A proline at the start of a helix, just after two glycines, marks the site where a nanobody meets its target, an HTH marR-type domain-containing protein.

Target sequence: MDKPMLVFKRFGHQIHLMVQKEAKRCGIEFMGGPQGQVLRFLDCREQDQELTLIKDIEQELNVTKSVASNLVKRMVQNGLVELEASPSDKRAKFVHLTEKSRSQMKQVKSFFDRIDRSLLDGVSEEKLAIFEEVMAQLQANVEKIGGEDEETR

Starting nanobody: EVQLVESGGGVVQPGRSLRLSCAASGFTFSSYYMHWVRQAPGKGLEWIGNILDPNYTYYNPSLKSLVTISRDDSTNTLYLQMNSLRAEDTAIYYCARARSTDGYSLFFGGEILSWGKGTLVTVSS

The two are predicted to dock like this:
Amino acid sequence: MDKPMLVFKRFGHQIHLMVQKEAKRCGIEFMGGPQGQVLRFLDCREQDQELTLIKDIEQELNVTKSVASNLVKRMVQNGLVELEASPSDKRAKFVHLTEKSRSQMKQVKSFFDRIDRSLLDGVSEEKLAIFEEVMAQLQANVEKIGGEDEETR
Amino acid sequence: EVQLVESGGGVVQPGRSLRLSCAASGFTFSSYYMHWVRQAPGKGLEWIGNILDPNYTYYNPSLKSLVTISRDDSTNTLYLQMNSLRAEDTAIYYCARARSTDGYSLFFGGEILSWGKGTLVTVSS
Repeated sequence: MDKPMLVFKRFGHQIHLMVQKEAKRCGIEFMGGPQGQVLRFLDCREQDQELTLIKDIEQELNVTKSVASNLVKRMVQNGLVELEASPSDKRAKFVHLTEKSRSQMKQVKSFFDRIDRSLLDGVSEEKLAIFEEVMAQLQANVEKIGGEDEETR
Repeated sequence: EVQLVESGGGVVQPGRSLRLSCAASGFTFSSYYMHWVRQAPGKGLEWIGNILDPNYTYYNPSLKSLVTISRDDSTNTLYLQMNSLRAEDTAIYYCARARSTDGYSLFFGGEILSWGKGTLVTVSS
């Protein structure tokens, strides 16, 4: 491989531009920031068949109870989530995706699944397994050069 | 220790511009997505935008023409330039550090891991 740093940087940029162009063509709107993170979190919790309290959102975003509560309230007002009283504790409320949000999350997930599948088109399972092994080694090498990962401290 | 310290807030008159800074330490700054998020009095958090580098900068569509996010990895500093300030821009402004684990998460600007303490901007006559 000739100049791997340049190859990786160029390839990453090409993927980014392609994803942006395809997202625009498909009408996929960017949903960044804390509200987007909550939507993704709720989608993941739902797939795992786990109910979500505001306390879980506090922990996911690393924010105070007041901040999480106000964020959820705004998301309810915007039709992104809805609240359900807990049968076992009437002071606790579960946070759920609305049908609108659930549909939007499915659309976004399907978009990225299609992109990921297309990127691997023509790549055999054997070659993919070797690629994954190589990538793991490269990541380890980067960590050695760059020092410690802060998330482990 | 991961630390994010915002500065540059204060009282400003409507129509003026303001530049906020966020000094980062305790992590490899260039490896993380950085966000600006604000909270107006009595309101929920409002995402302003994020940046990995100048080619990977995303904005809240409602604020896109009013703000510019930049970063200087040589000084571990994140910036928010705000123009033509209005009373509704009164808020506590936070920087946040995020990481993405896949392309899906990337489209949301990654998962926020830590926050600064915020800097208050008051736009008042």

This proline, target P34, lies against nanobody framework residues V37, L45, W47 and W115, while the binding loops CDR2 and CDR3 reach the surrounding surface. Numbering is sequential along each chain and follows no antibody scheme. All structures and effects described here are model predictions, untested by experiment. Each trial is compared with the working design, the best variant up to that point.

## Trial 1: N50S

With N50S in CDR2, predicted binding is much weaker. The asparagine only grazes target F30, yet the serine variant cannot be placed reliably on the target. So slight a contact does not explain the loss.

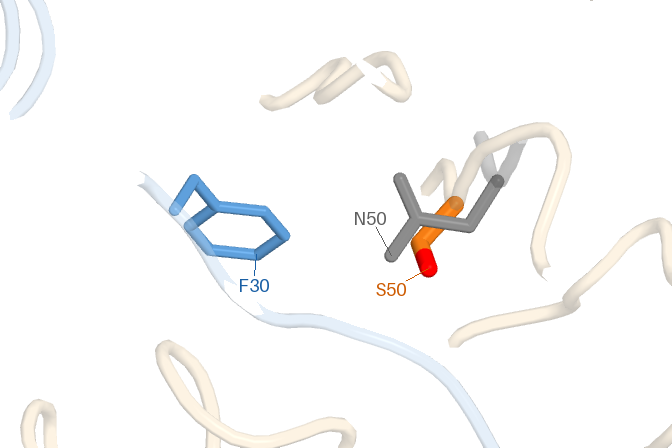
N50S near target F30, with the old side chain gray, the new one orange and target residues blue. The close-ups each come from a single predicted structure, whose polar contacts are dashed; some don't hold up in repeat predictions, and the text doesn't count them.

## Trial 2: G109W

The CDR3 mutation G109W is expected to reduce affinity sharply. The glycine makes marginal contact with target F30, and tryptophan leaves the binding mode uncertain. The loop may need glycine's flexibility or lack room for an indole ring.

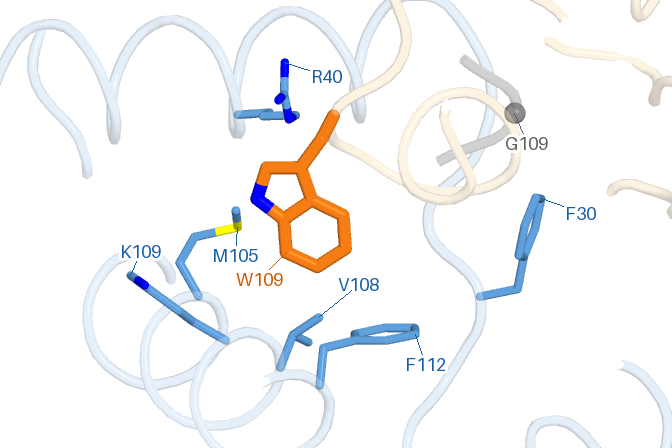
G109W, overlaid on the working design's pose, with target residues including F30, R40 and F112.

## Trial 3: E111R

E111R, also in CDR3, is predicted to be strongly deleterious. The glutamate rests against target Q37 and forms a salt bridge with target R40. Arginine yields no dependable complex, plausibly because it turns that attraction into repulsion.

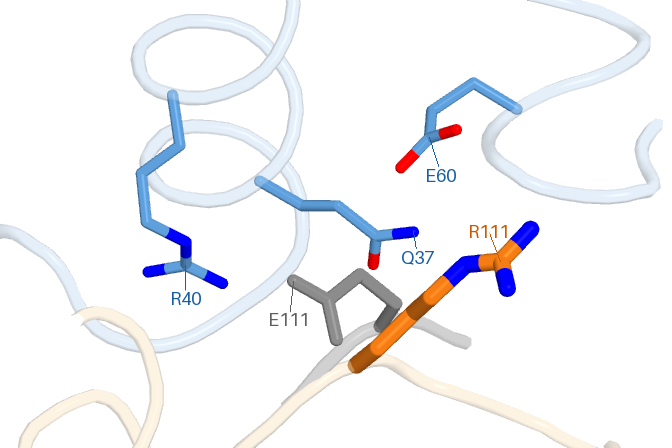
E111R beside target Q37, R40 and E60.

## Trial 4: F107D and G109A

Combining F107D and G109A in CDR3 greatly decreases predicted affinity. The phenylalanine contacts target A23, I28, E29, F30 and F112, whereas the double mutant has no well-defined placement. Burying a carboxylate in this largely hydrophobic patch is probably costly, although losing the glycine beside target F30 may also contribute.

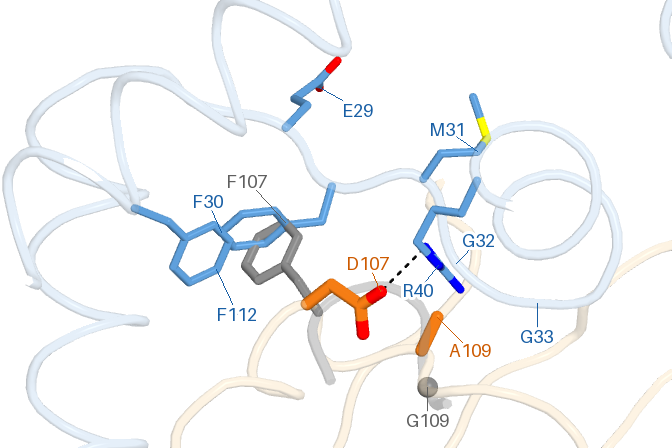
F107D and G109A with the target's E29 to G33 loop, R40 and F112.

## Trial 5: Y32Q and E111T

A variant carrying Y32Q in CDR1 and E111T in CDR3 is predicted to bind far worse. No convincing complex emerges. The tyrosine only brushes target E150 and E151, while threonine cannot reproduce the glutamate's salt bridge to target R40. The lost charge is one possible cause, but neither mutation is tested alone.

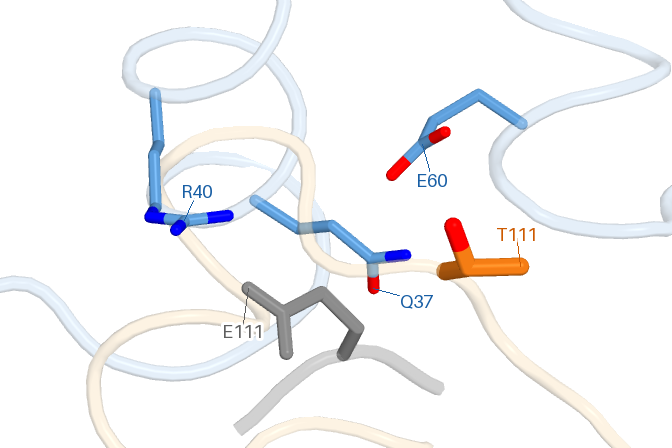
E111T, superposed on the working design's pose, with target Q37, R40 and E60.

## Trial 6: E111Y

Predicted affinity decreases steeply with E111Y, and the nanobody's position becomes uncertain. A bulky, neutral ring seems a poor substitute for a flexible carboxylate next to target Q37 and R40. The starting sequence remains the working design.

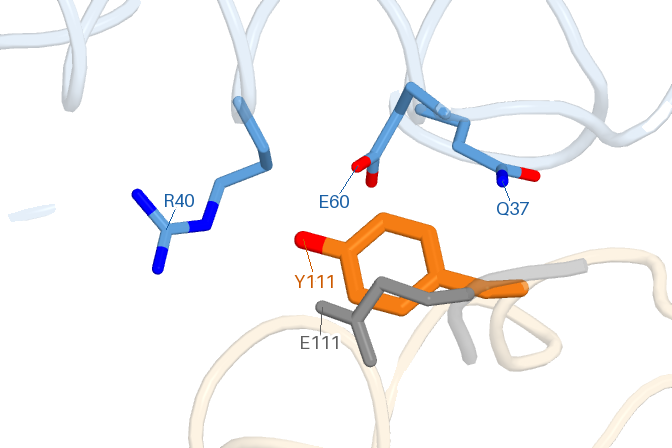
E111Y near target Q37, R40 and E60.

## Trial 7: Y58F

With Y58F in CDR2, predicted binding is stronger, and the mutation is carried forward. The tyrosine hydrogen-bonds to target H16 and lies against H16, Q20 and F30, while phenylalanine, lacking the hydroxyl, keeps only the packing with H16. Nanobody N55 also loses contact with target H13, as do nanobody D102 and Y104 with target R40. These losses leave the improvement unexplained, though shedding a partly buried hydroxyl might lower the cost of desolvation.

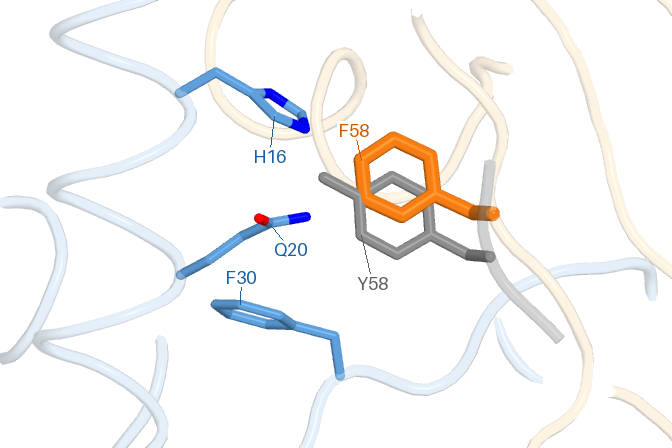
Y58F with target H16, Q20 and F30.

## Trial 8: F58T

At the same position, F58T is expected to reduce affinity substantially. Threonine gives up the ring's contact with target H16 and scarcely reaches Q20. Nanobody N55 and Y56 pick up contacts with target H13 and G12, respectively, but nanobody E111 approaches the like charge of target E60. Since tyrosine and phenylalanine both fare better, an aromatic ring appears to suit this helix face.

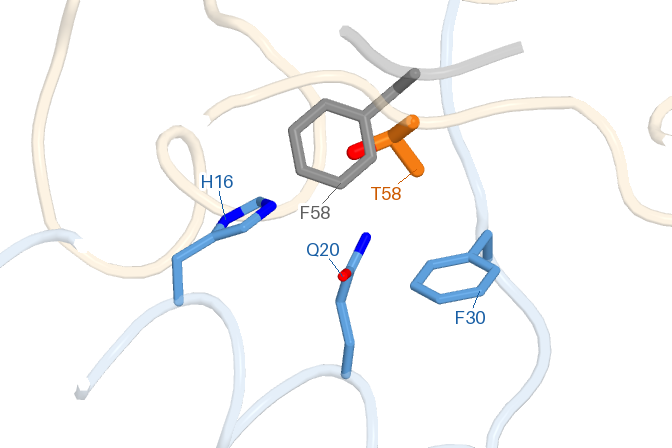
F58T with target H16, Q20 and F30.

## Trial 9: F108D

The CDR3 variant F108D is predicted to bind much worse. The phenylalanine sits against target F30, R40 and V108, and with aspartate no reliable arrangement is found. Although an acid could in principle pair with that arginine, a broad nonpolar surface seems more valuable here.

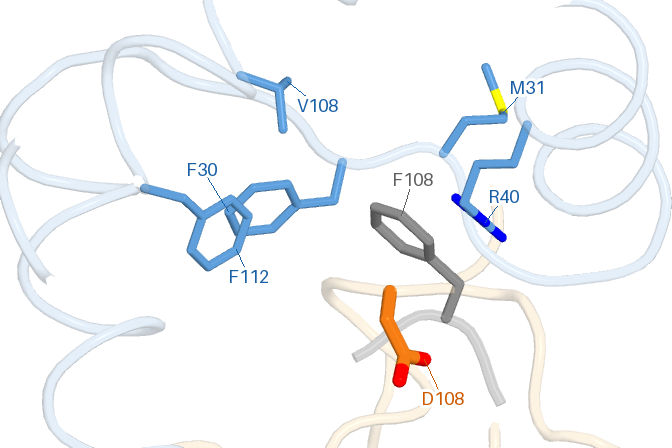
F108D among target F30, M31, R40, V108 and F112.

## Trial 10: E111F

E111F is predicted to be highly deleterious. In the working design, the glutamate now touches target Q37 without a salt bridge, yet phenylalanine still leaves the complex unresolved. The bridge may therefore be only part of glutamate's advantage, with shape or polarity also counting.

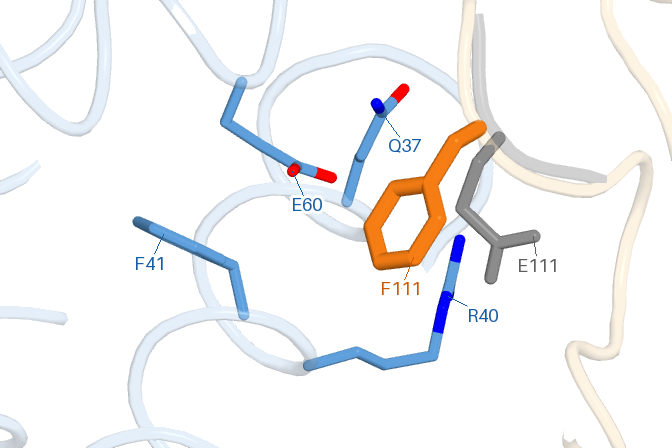
E111F, laid onto the working design's pose, with target Q37, R40, F41 and E60.

## Trial 11: F27N and Y32N

Together, F27N and Y32N in CDR1 make predicted binding far weaker. The phenylalanine has no persistent target contact and the tyrosine merely skims target E151, so the contacts do not explain why the variant lacks a clear binding mode. One or both rings may support the loop's fold.

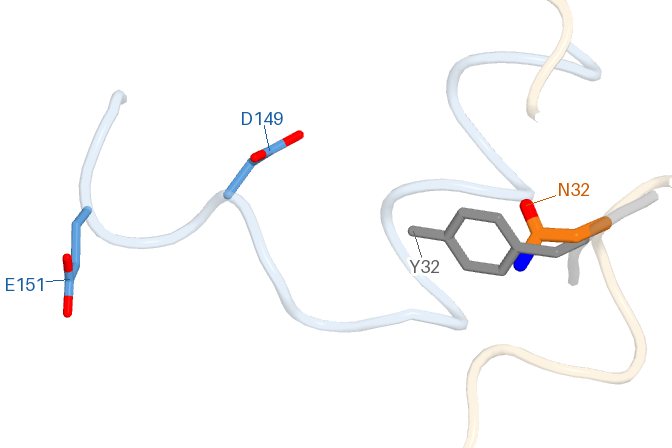
Y32N near target D149 and E151.

## Trial 12: R97K

R97K, at the base of CDR3, is expected to enhance affinity and joins the working design. Arginine makes no steady contact, and lysine only just reaches target E151. Elsewhere, nanobody T28 gains a hydrogen bond to target D149, and framework E46 recovers its packing and salt bridge with target R74. The benefit may thus be indirect, with the smaller cation letting the nanobody settle differently.

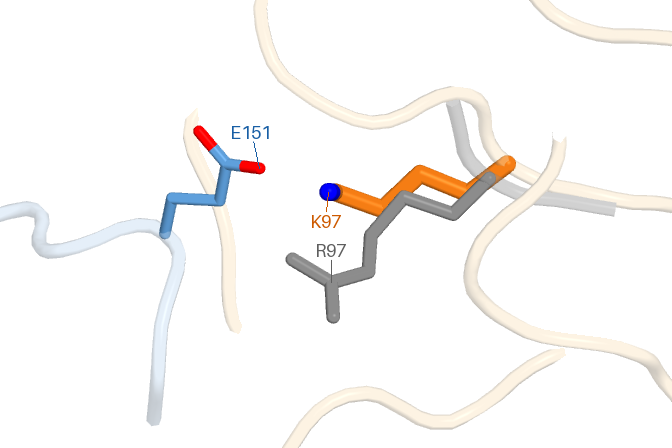
R97K near target E151.

## Trial 13: Y56R

Predicted affinity decreases markedly with Y56R in CDR2. Arginine still lies against target H16 but lacks the tyrosine's hydrogen bond to the backbone of target G12. Nanobody S100 and L113 lose hydrogen bonds to target E151 and N62, respectively, and nanobody E111 moves near the acidic target E60. This suggests that the tyrosine helps orient the wider interface.

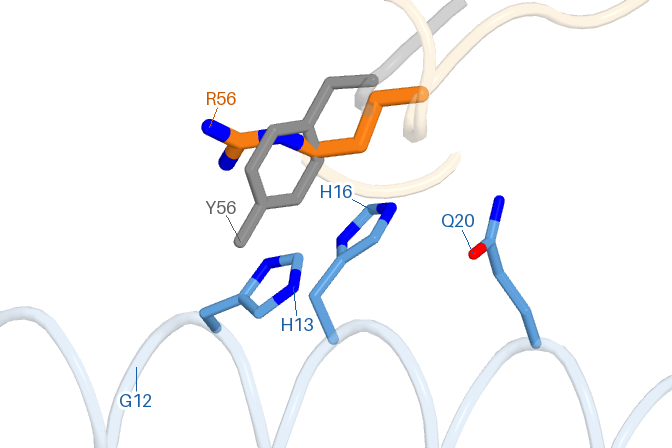
Y56R with target G12, H13, H16 and Q20.

## Trial 14: N55E and L113D

Pairing N55E in CDR2 with L113D in CDR3 is predicted to be beneficial, and both are kept. The longer glutamate preserves the asparagine's packing against target H13 and backbone hydrogen bond to H16, and adds a hydrogen bond to H13. The aspartate retains the leucine's backbone hydrogen bond to target N62 but drops its contact with E151. Nanobody F107 gains contact with target F30, while nanobody T28 and S100 lose their hydrogen bonds to the target's acidic tail. The added histidine bond may help, but the two mutations' contributions cannot be separated.

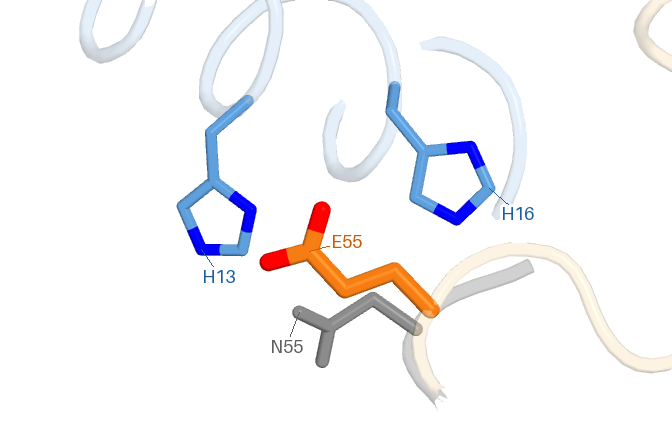
N55E beside target H13 and H16.

## Trial 15: F108R and I112P

With F108R and I112P in CDR3, predicted binding is much weaker. Beforehand, the phenylalanine contacts target F30 and R40, and the isoleucine touches target P34 while its backbone hydrogen-bonds to Q37. The variant has no trustworthy placement. The new arginine could repel target R40, and proline could distort the backbone, so either may be responsible.

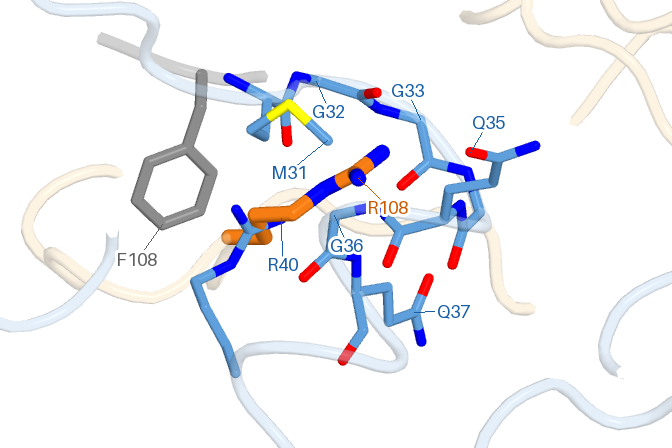
F108R, overlaid on the working design's pose, with target M31 to Q37 and R40.

## The resulting design and the target's preferences

The best design carries N55E, Y58F, R97K and L113D. It is predicted to bind far better than the starting nanobody, through a confidently modelled interface.

Final sequence: EVQLVESGGGVVQPGRSLRLSCAASGFTFSSYYMHWVRQAPGKGLEWIGNILDPEYTFYNPSLKSLVTISRDDSTNTLYLQMNSLRAEDTAIYYCAKARSTDGYSLFFGGEIDSWGKGTLVTVSS

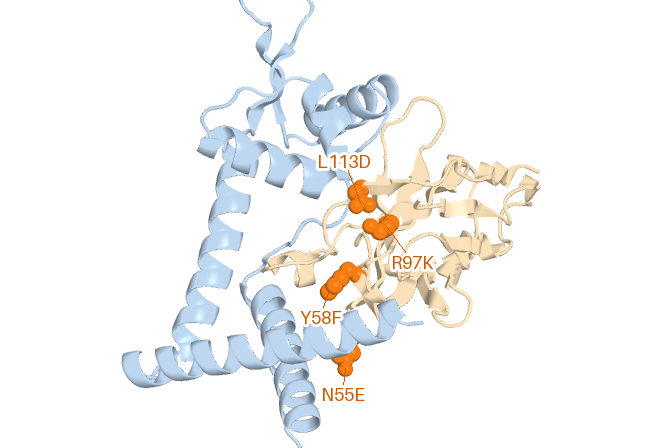
The final complex, with the target pale blue, the nanobody pale orange and side chains that differ from the start as orange spheres.

The predictions favor a hydrophobic cradle around target P34, supplied by nanobody V37, L45, W47 and I112, although no trial probes these individually. They also favor aromatic side chains at nanobody positions 107 and 108, against target F30, and at 56 and 58, along the helix bearing target H16 and Q20. At position 58, phenylalanine is preferred to tyrosine.

Polar contacts complete the modelled interface: nanobody E111, E46 and R99 pair with target R40, R74 and E60, respectively, and the nanobody backbone at 112 and 113 bonds to target Q37 and N62. Lysine is favored at nanobody position 97, as is the combination of E55 and D113. The predictions argue against replacing nanobody E111 or N50, adding bulk at G109, stripping both aromatic rings from positions 27 and 32, and exchanging interface aromatics for charged or small polar side chains.